# Mutating a minibinder against a Bacillales oxidoreductase

The target is an FAD-dependent oxidoreductase from Bacillales.

Target sequence: MKLKMNGPLGGGAGYLQNNSPSLLIAGGIGITPFRSIITQLKTEEIGQNNLHLLYLDSNKAFIFKDELDGIAENTSISVTYLDSRDELHQEIDKFTNVYKNGSKYYIAGPKPMVDTISISLTNNNISKQNIKKDAFFGN

Starting binder: MPDIESMSVRELLEAMEEMVARLSEVENPVKAFQTLAEMLEAAARKAGGFTPEIREMFEEISQAYYEIMEQ

The predicted pose of the binder on its target:
Amino acid sequence: MKLKMNGPLGGGAGYLQNNSPSLLIAGGIGITPFRSIITQLKTEEIGQNNLHLLYLDSNKAFIFKDELDGIAENTSISVTYLDSRDELHQEIDKFTNVYKNGSKYYIAGPKPMVDTISISLTNNNISKQNIKKDAFFGN
Amino acid sequence: MPDIESMSVRELLEAMEEMVARLSEVENPVKAFQTLAEMLEAAARKAGGFTPEIREMFEEISQAYYEIMEQ
């Protein structure tokens, strides 16, 4: 069974590959593209991807939280809410230690956050081909 | 708010810019940012991706988010 992702930003199917873990890293408004894709997964009832979402919001507003919780309850998608950059980096380190380059890593958020996380992933020996920066935004 | 699905990309960009300009005056900024996120998603979907103008709007909304929400 294949996951088909036709999110509002295009390119979804190649972005989230079946049978491989994927880490989605969102900061603030960067949740927007991931919410679109995750909502589409719920609608199509396809949950084969080992999708893990880390949602950082140091202000604890977590826009769309109720919706994301509902999706996680009805799919195999996990969502972890974080309110500090230290917690985020700890979770990224744990994930990269387990899956290394067997996972894809997707980052969406303000440019300084994307740059910082990308450097952290590279320092954890994640190859650039597995790091997708703003991939949902049509580069 | 008008029906987002009926708005063109240009109309969405103009509406988002007006909303961002008034963010410091809203009573419920969390709700305002949810609306901005939905408009941004719709604009990107209608345009087939993030055009330079849509990407610039995303960065502006993100900056406003940190200035208003993350003190």

Every structure and binding outcome here comes from computation rather than experiment.

1. Say we engineer Glu41 to Asp and Glu59 to Ser into the binder. Gain, loss, or no real change in predicted binding? No real change. The shorter Asp41, in helix 2, keeps a hydrogen bond to target Ser36 but loses the salt bridge to target Arg35. Binder Glu59, in helix 3, only grazes the target, so it probably has little to lose. The starting design remains the baseline.

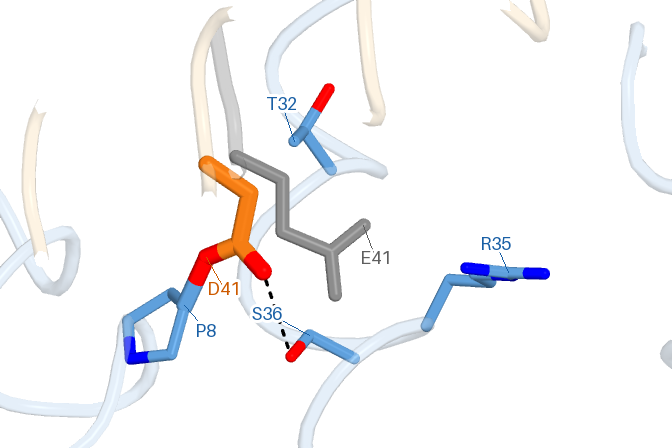
Glu41 to Asp beside target Arg35 and Ser36, with the old side chain gray, the new one orange and target residues blue. Each close-up shows one of several predicted models, with close polar atoms joined by dashes; only those that persist from model to model count as bonds in the text.

2. Do Phe50 to Lys and Tyr65 to Arg raise predicted binding? They don't; they lower it. In the baseline, the binder's loop residue Phe50 rests on target Phe137, while its Tyr65, in helix 3, covers target Gly28, Ile29 and Asp57. Flexible, positive side chains may replace these rings poorly, but the variant cannot be placed reliably on the target, so its contacts are unknown.

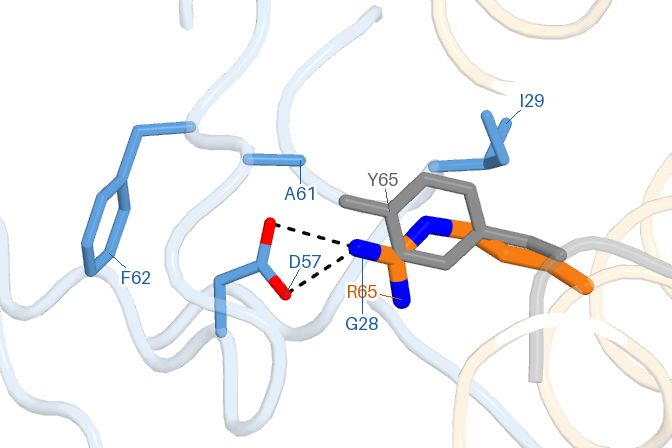
Tyr65 to Arg, with target Gly28, Ile29 and Asp57.

3. How would binding shift if the binder took on Glu70 to Leu? It is predicted to stay about level. Near the binder's end, Glu70 hydrogen-bonds to target Ser58, whereas leucine merely brushes target Asn59. That bond appears dispensable, and the baseline stays.

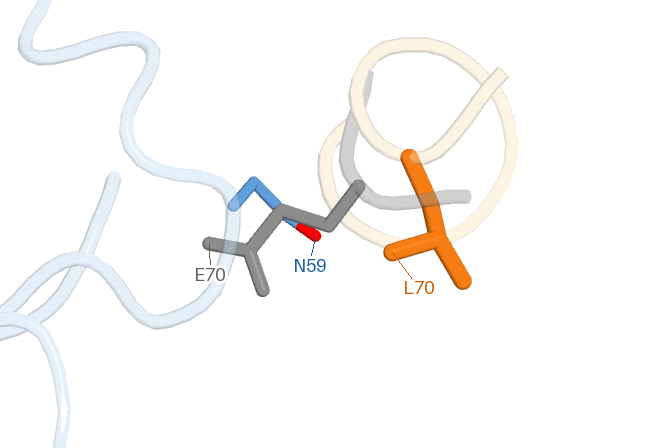
Glu70 to Leu near target Asn59, with the old binder overlaid on the new pose.

4. Say we introduce Phe50 to Trp and Gln71 to Asn. Gain, loss, or no real change in predicted binding? A large gain. Trp50 gives up a backbone hydrogen bond to target Phe137 but spreads across target Thr32, Pro33, Phe136 and Phe137. Its larger ring plausibly buries more of this mostly nonpolar patch. Binder position 71 has no lasting contact before or after, which points toward tryptophan without isolating it. Both mutations enter the baseline.

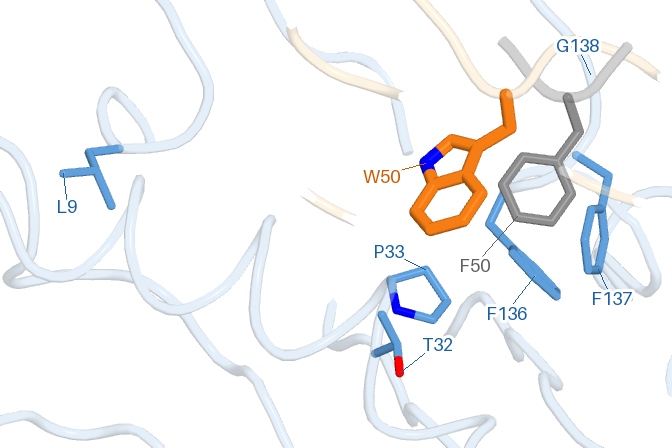
Phe50 to Trp, with target Thr32, Pro33, Phe136 and Phe137.

5. Do Val30 to Gln and Gln34 to Arg raise predicted binding? No, they reduce it. These helix 2 positions still touch target Ala61 and Phe64, respectively. Elsewhere, binder Glu41 loses its packing against target Thr32 and Arg35, and binder Tyr65 leaves target Asn59. The longer, more polar side chains may disturb how the helix sits.

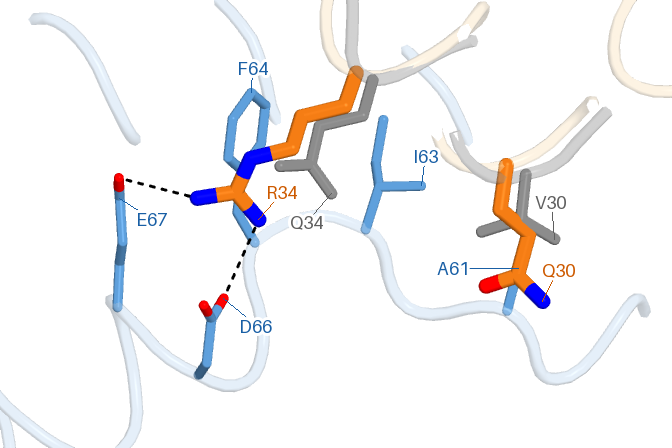
Val30 to Gln and Gln34 to Arg, with target Ala61, Ile63 and Phe64.

6. How would binding shift with Glu41 to Asp and Tyr65 to Glu? It is predicted to strengthen. Glu65 trades tyrosine's hydrogen bond to target Asp57 for one to the backbone of target Ile29, a role that suits a carboxylate. Binder Asp41 holds the salt bridge to target Arg35 this time. The pose shifts, bringing binder Ala37 and Leu40 against target Ile29. Either mutation could contribute, and both join the baseline.

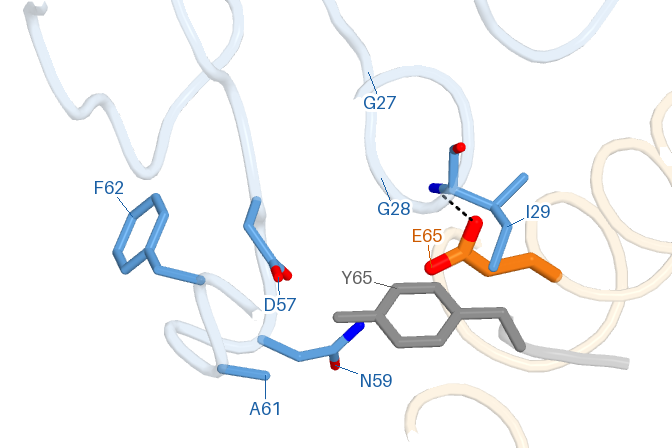
Tyr65 to Glu, with target Gly28, Ile29 and Asp57.

7. Suppose we make Phe58 to Ala. Gain, loss, or no real change in predicted binding? A large loss. From helix 3, Phe58 reaches target Ile29, Gly30, Pro33 and Phe136, while alanine reaches only Phe136. A methyl group probably leaves much of this hydrophobic site unfilled.

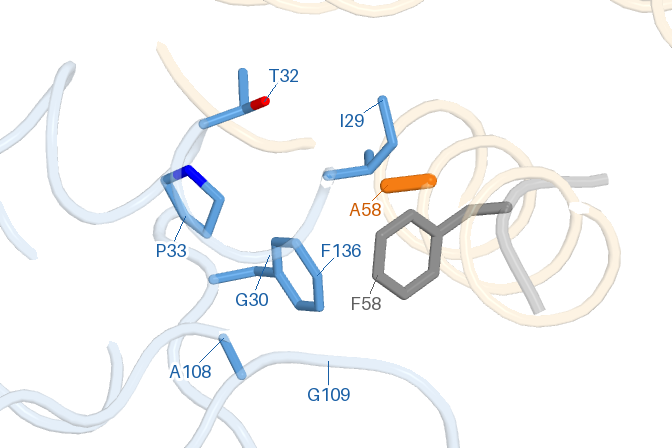
Phe58 to Ala, with target Ile29, Gly30, Pro33 and Phe136.

8. Do Trp50 to Phe and Phe58 to Glu raise predicted binding? They don't; it falls. Phe50 loses tryptophan's hydrogen bonds to target Ser36 and Asn139, along with its contact with target Phe136. Binder Glu58 touches only target Pro33. Putting a charge in a nonpolar site is probably costly, though the two effects cannot be separated.

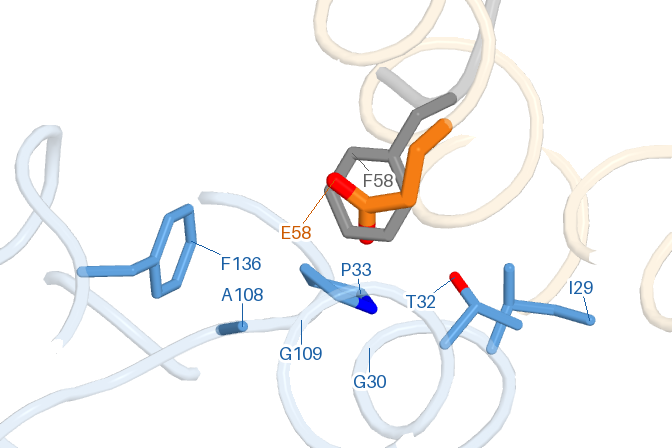
Phe58 to Glu, with target Ile29, Pro33 and Phe136.

9. How would binding respond to Phe58 to His? It is expected to weaken. Histidine keeps most of phenylalanine's partners and adds hydrogen bonds to target Thr32 and the backbone of target Ile29, although binder Leu40 loses touch with that isoleucine. The new bonds apparently fail to repay the cost of burying a more polar ring.

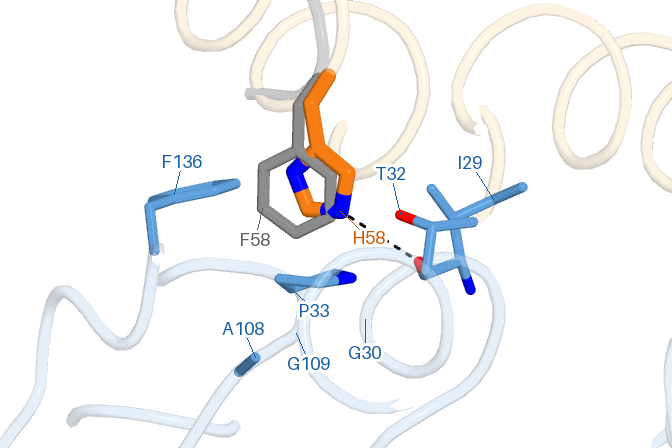
Phe58 to His, with target Ile29, Thr32, Pro33 and Phe136.

10. Say we build in Trp50 to Gln and Ser62 to Leu. Gain, loss, or no real change in predicted binding? A large loss. Of tryptophan's partners, Gln50 retains only target Phe136. In helix 3, Leu62 touches target Ile29 and Gly109 but cannot make serine's hydrogen bond to that glycine's backbone. The binder also shifts position. Lost ring surface and added bulk may both matter.

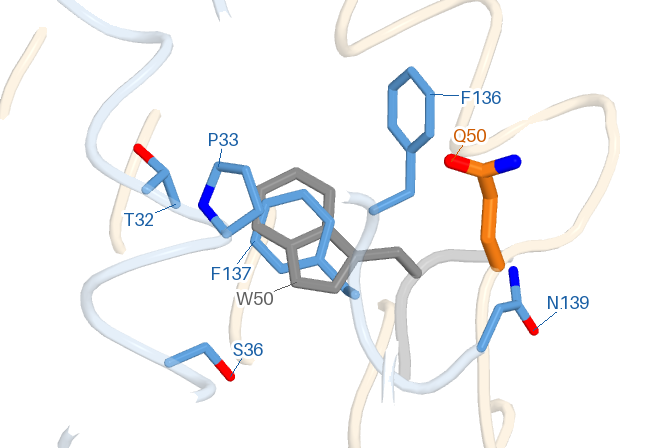
Trp50 to Gln, with target Thr32, Pro33, Ser36 and Phe136.

11. Do Arg55 to His and Tyr66 to Phe improve predicted binding? No, they weaken it. In helix 3, Phe66 lies against target Pro110 and Pro112 just as tyrosine does. Binder positions 55 and 58, however, both swap target Phe136 for Phe137. That rearrangement suggests the arginine matters, although the missing hydroxyl cannot be ruled out.

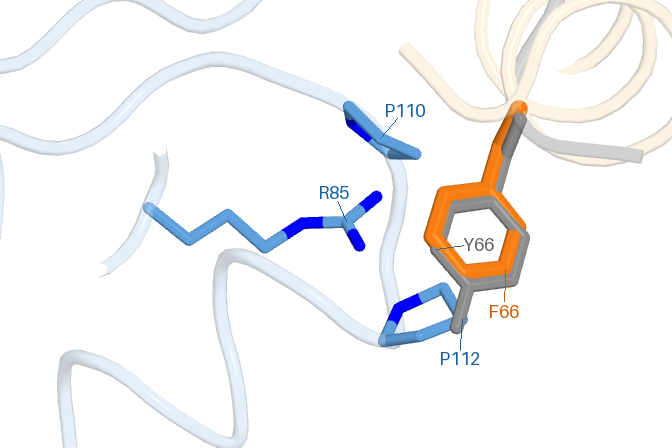
Tyr66 to Phe, with target Pro110 and Pro112.

12. How would binding shift if the binder took on Trp50 to Phe and Glu65 to Tyr? It is predicted to weaken. Both restore starting residues, along with their hydrogen bonds to target Phe137 and Asp57. But Phe50 misses target Thr32 and Pro33, and the pose changes, pulling binder Ala37 and Leu40 off target Ile29. The recovered contacts seem worth less than those surrendered.

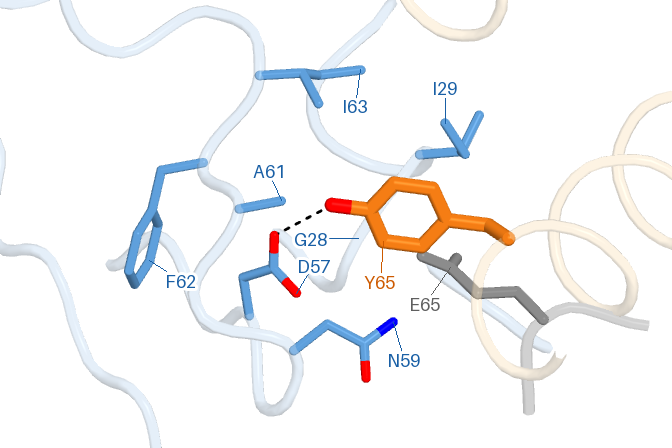
Glu65 to Tyr, with target Gly28, Ile29, Asp57 and Ile63.

13. Say we engineer in Arg55 to Ser. Gain, loss, or no real change in predicted binding? Loss. Arginine lies against target Phe136, whereas serine meets target Phe137. Binder Phe58 makes the same switch, and binder Trp50 loses its hydrogen bond to target Ser36. As with histidine here, a shorter side chain may be unable to keep this aromatic cluster in place.

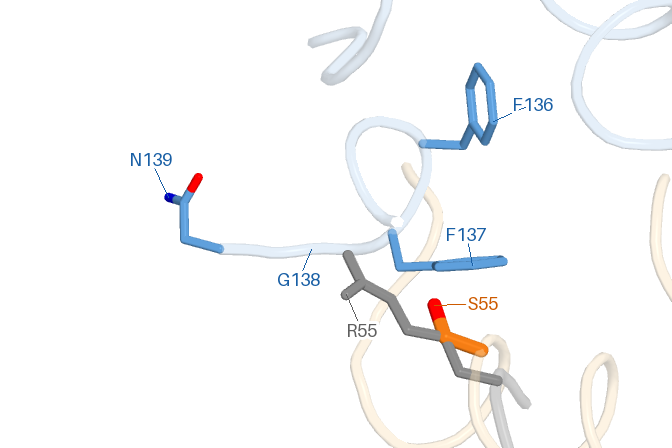
Arg55 to Ser, with target Phe136, Phe137 and Asn139.

14. Do Glu38 to Ala and Glu65 to Phe raise predicted binding? They don't; they lower it sharply. Phe65 touches target Gly28, Ile29, Asp57 and Ile63, but its ring cannot supply glutamate's hydrogen bond to the backbone. As with tyrosine here, the binder moves and its Ala37 and Leu40 leave target Ile29. Binder Glu38 only skims target Ile63 and alanine makes no lasting contact, so position 65 is the likelier, though unproven, cause.

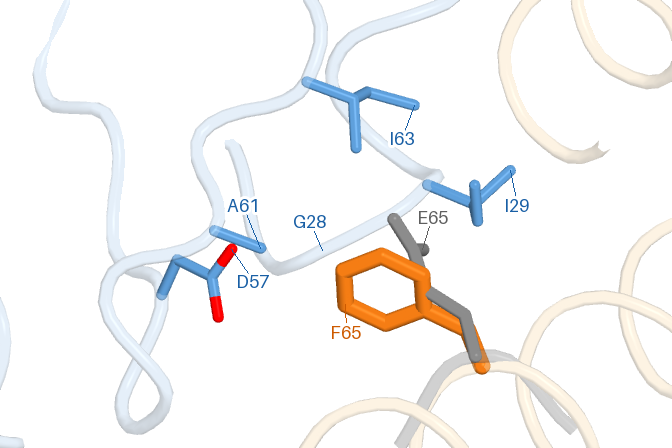
Glu65 to Phe near target Gly28, Ile29 and Asp57, with the old binder overlaid on the new pose.

15. How would binding shift with Met69 to Leu? It is predicted to strengthen. At the end of helix 3, both side chains rest against target Asn59, but Leu69 also hydrogen-bonds to it through the binder's backbone. The branched, less flexible leucine may settle that backbone into a better position. This variant becomes the baseline.

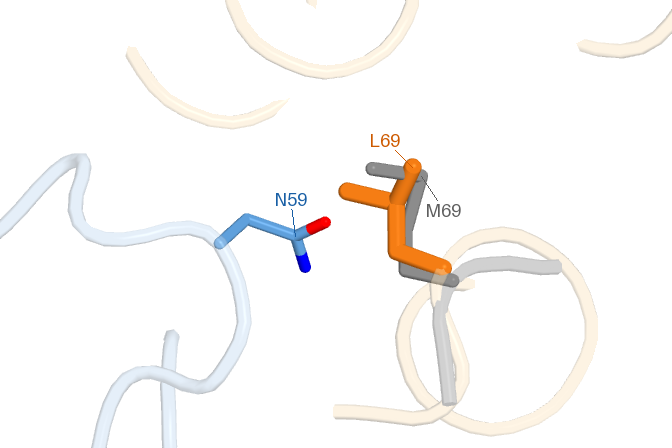
Met69 to Leu, with target Asn59.

16. Suppose we introduce Leu12 to Asn. Gain, loss, or no real change in predicted binding? No real change. This position is in helix 1, and neither side chain makes a lasting contact with the target, which probably explains the result. The baseline keeps leucine.

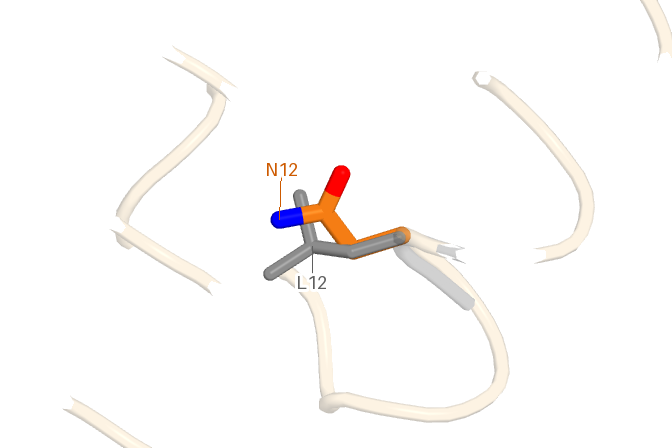
Leu12 to Asn, with no target residue near enough to draw.

17. Do Gln34 to Arg and Glu65 to Gln raise predicted binding? No, it drops. Gln65 preserves the contact with target Gly28 and the hydrogen bond to the backbone of target Ile29. Binder Arg34 keeps target Ile63 but loses Ala61, and binder Asn71 lets go of target Asp57. Glutamate's charge may matter, but Arg34 also appears in the unfavorable variant 5, so the cause stays open.

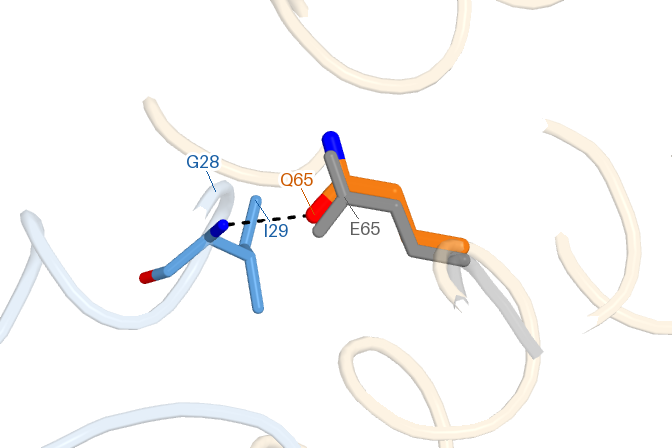
Glu65 to Gln, with target Gly28 and Ile29.

18. How would binding shift if the binder took on Arg55 to Met and Asn71 to Gln? It is expected to weaken. Met55 hardly reaches target Phe136 and lacks arginine's hydrogen bond to the backbone of target Asn139. Binder Gln71 keeps asparagine's bonds to target Asp57 and Ser58 and adds one from its backbone to target Arg85. Losing arginine may outweigh any benefit at the tail.

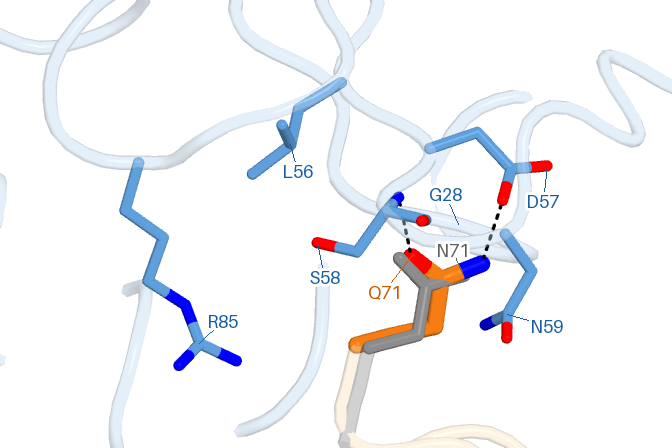
Asn71 to Gln, with target Asp57, Ser58 and Arg85.

The best design overall is variant 15, predicted to bind far better than the start, with a confidently modelled interface. It carries Glu41 to Asp, Phe50 to Trp, Tyr65 to Glu, Met69 to Leu and Gln71 to Asn.

Final binder: MPDIESMSVRELLEAMEEMVARLSEVENPVKAFQTLAEMLDAAARKAGGWTPEIREMFEEISQAEYEILEN

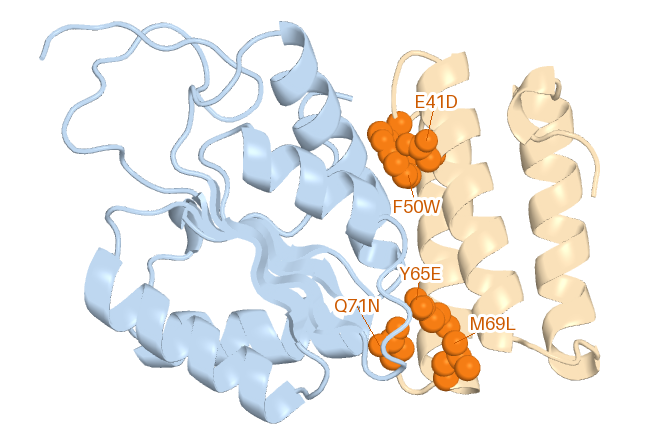
The whole final complex, with the target pale blue, the binder pale orange and side chains that differ from the start as orange spheres.

The predictions favor a binder with two large aromatic anchors: Trp50 over target Thr32, Pro33 and Phe136, and Phe58 against target Ile29, Gly30, Pro33 and Phe136. Beside them, they prefer the binder's long Arg55, which spans target Phe136 and the backbone of target Asn139.

Around that core, they favor binder Glu65 bonding to the backbone of target Ile29, binder Leu69 against target Asn59, and an acidic binder residue at 41 facing target Arg35. The evidence for binder positions 55, 58 and 69 includes single mutations, while that for 41, 50 and 65 comes only from pairs.

The predictions disfavor shrinking either anchor or making it more polar, replacing Arg55, and variants with an aromatic ring at binder position 65 or arginine at 34. Extra hydrogen bonds do not improve predicted binding when they come at the expense of the hydrophobic core.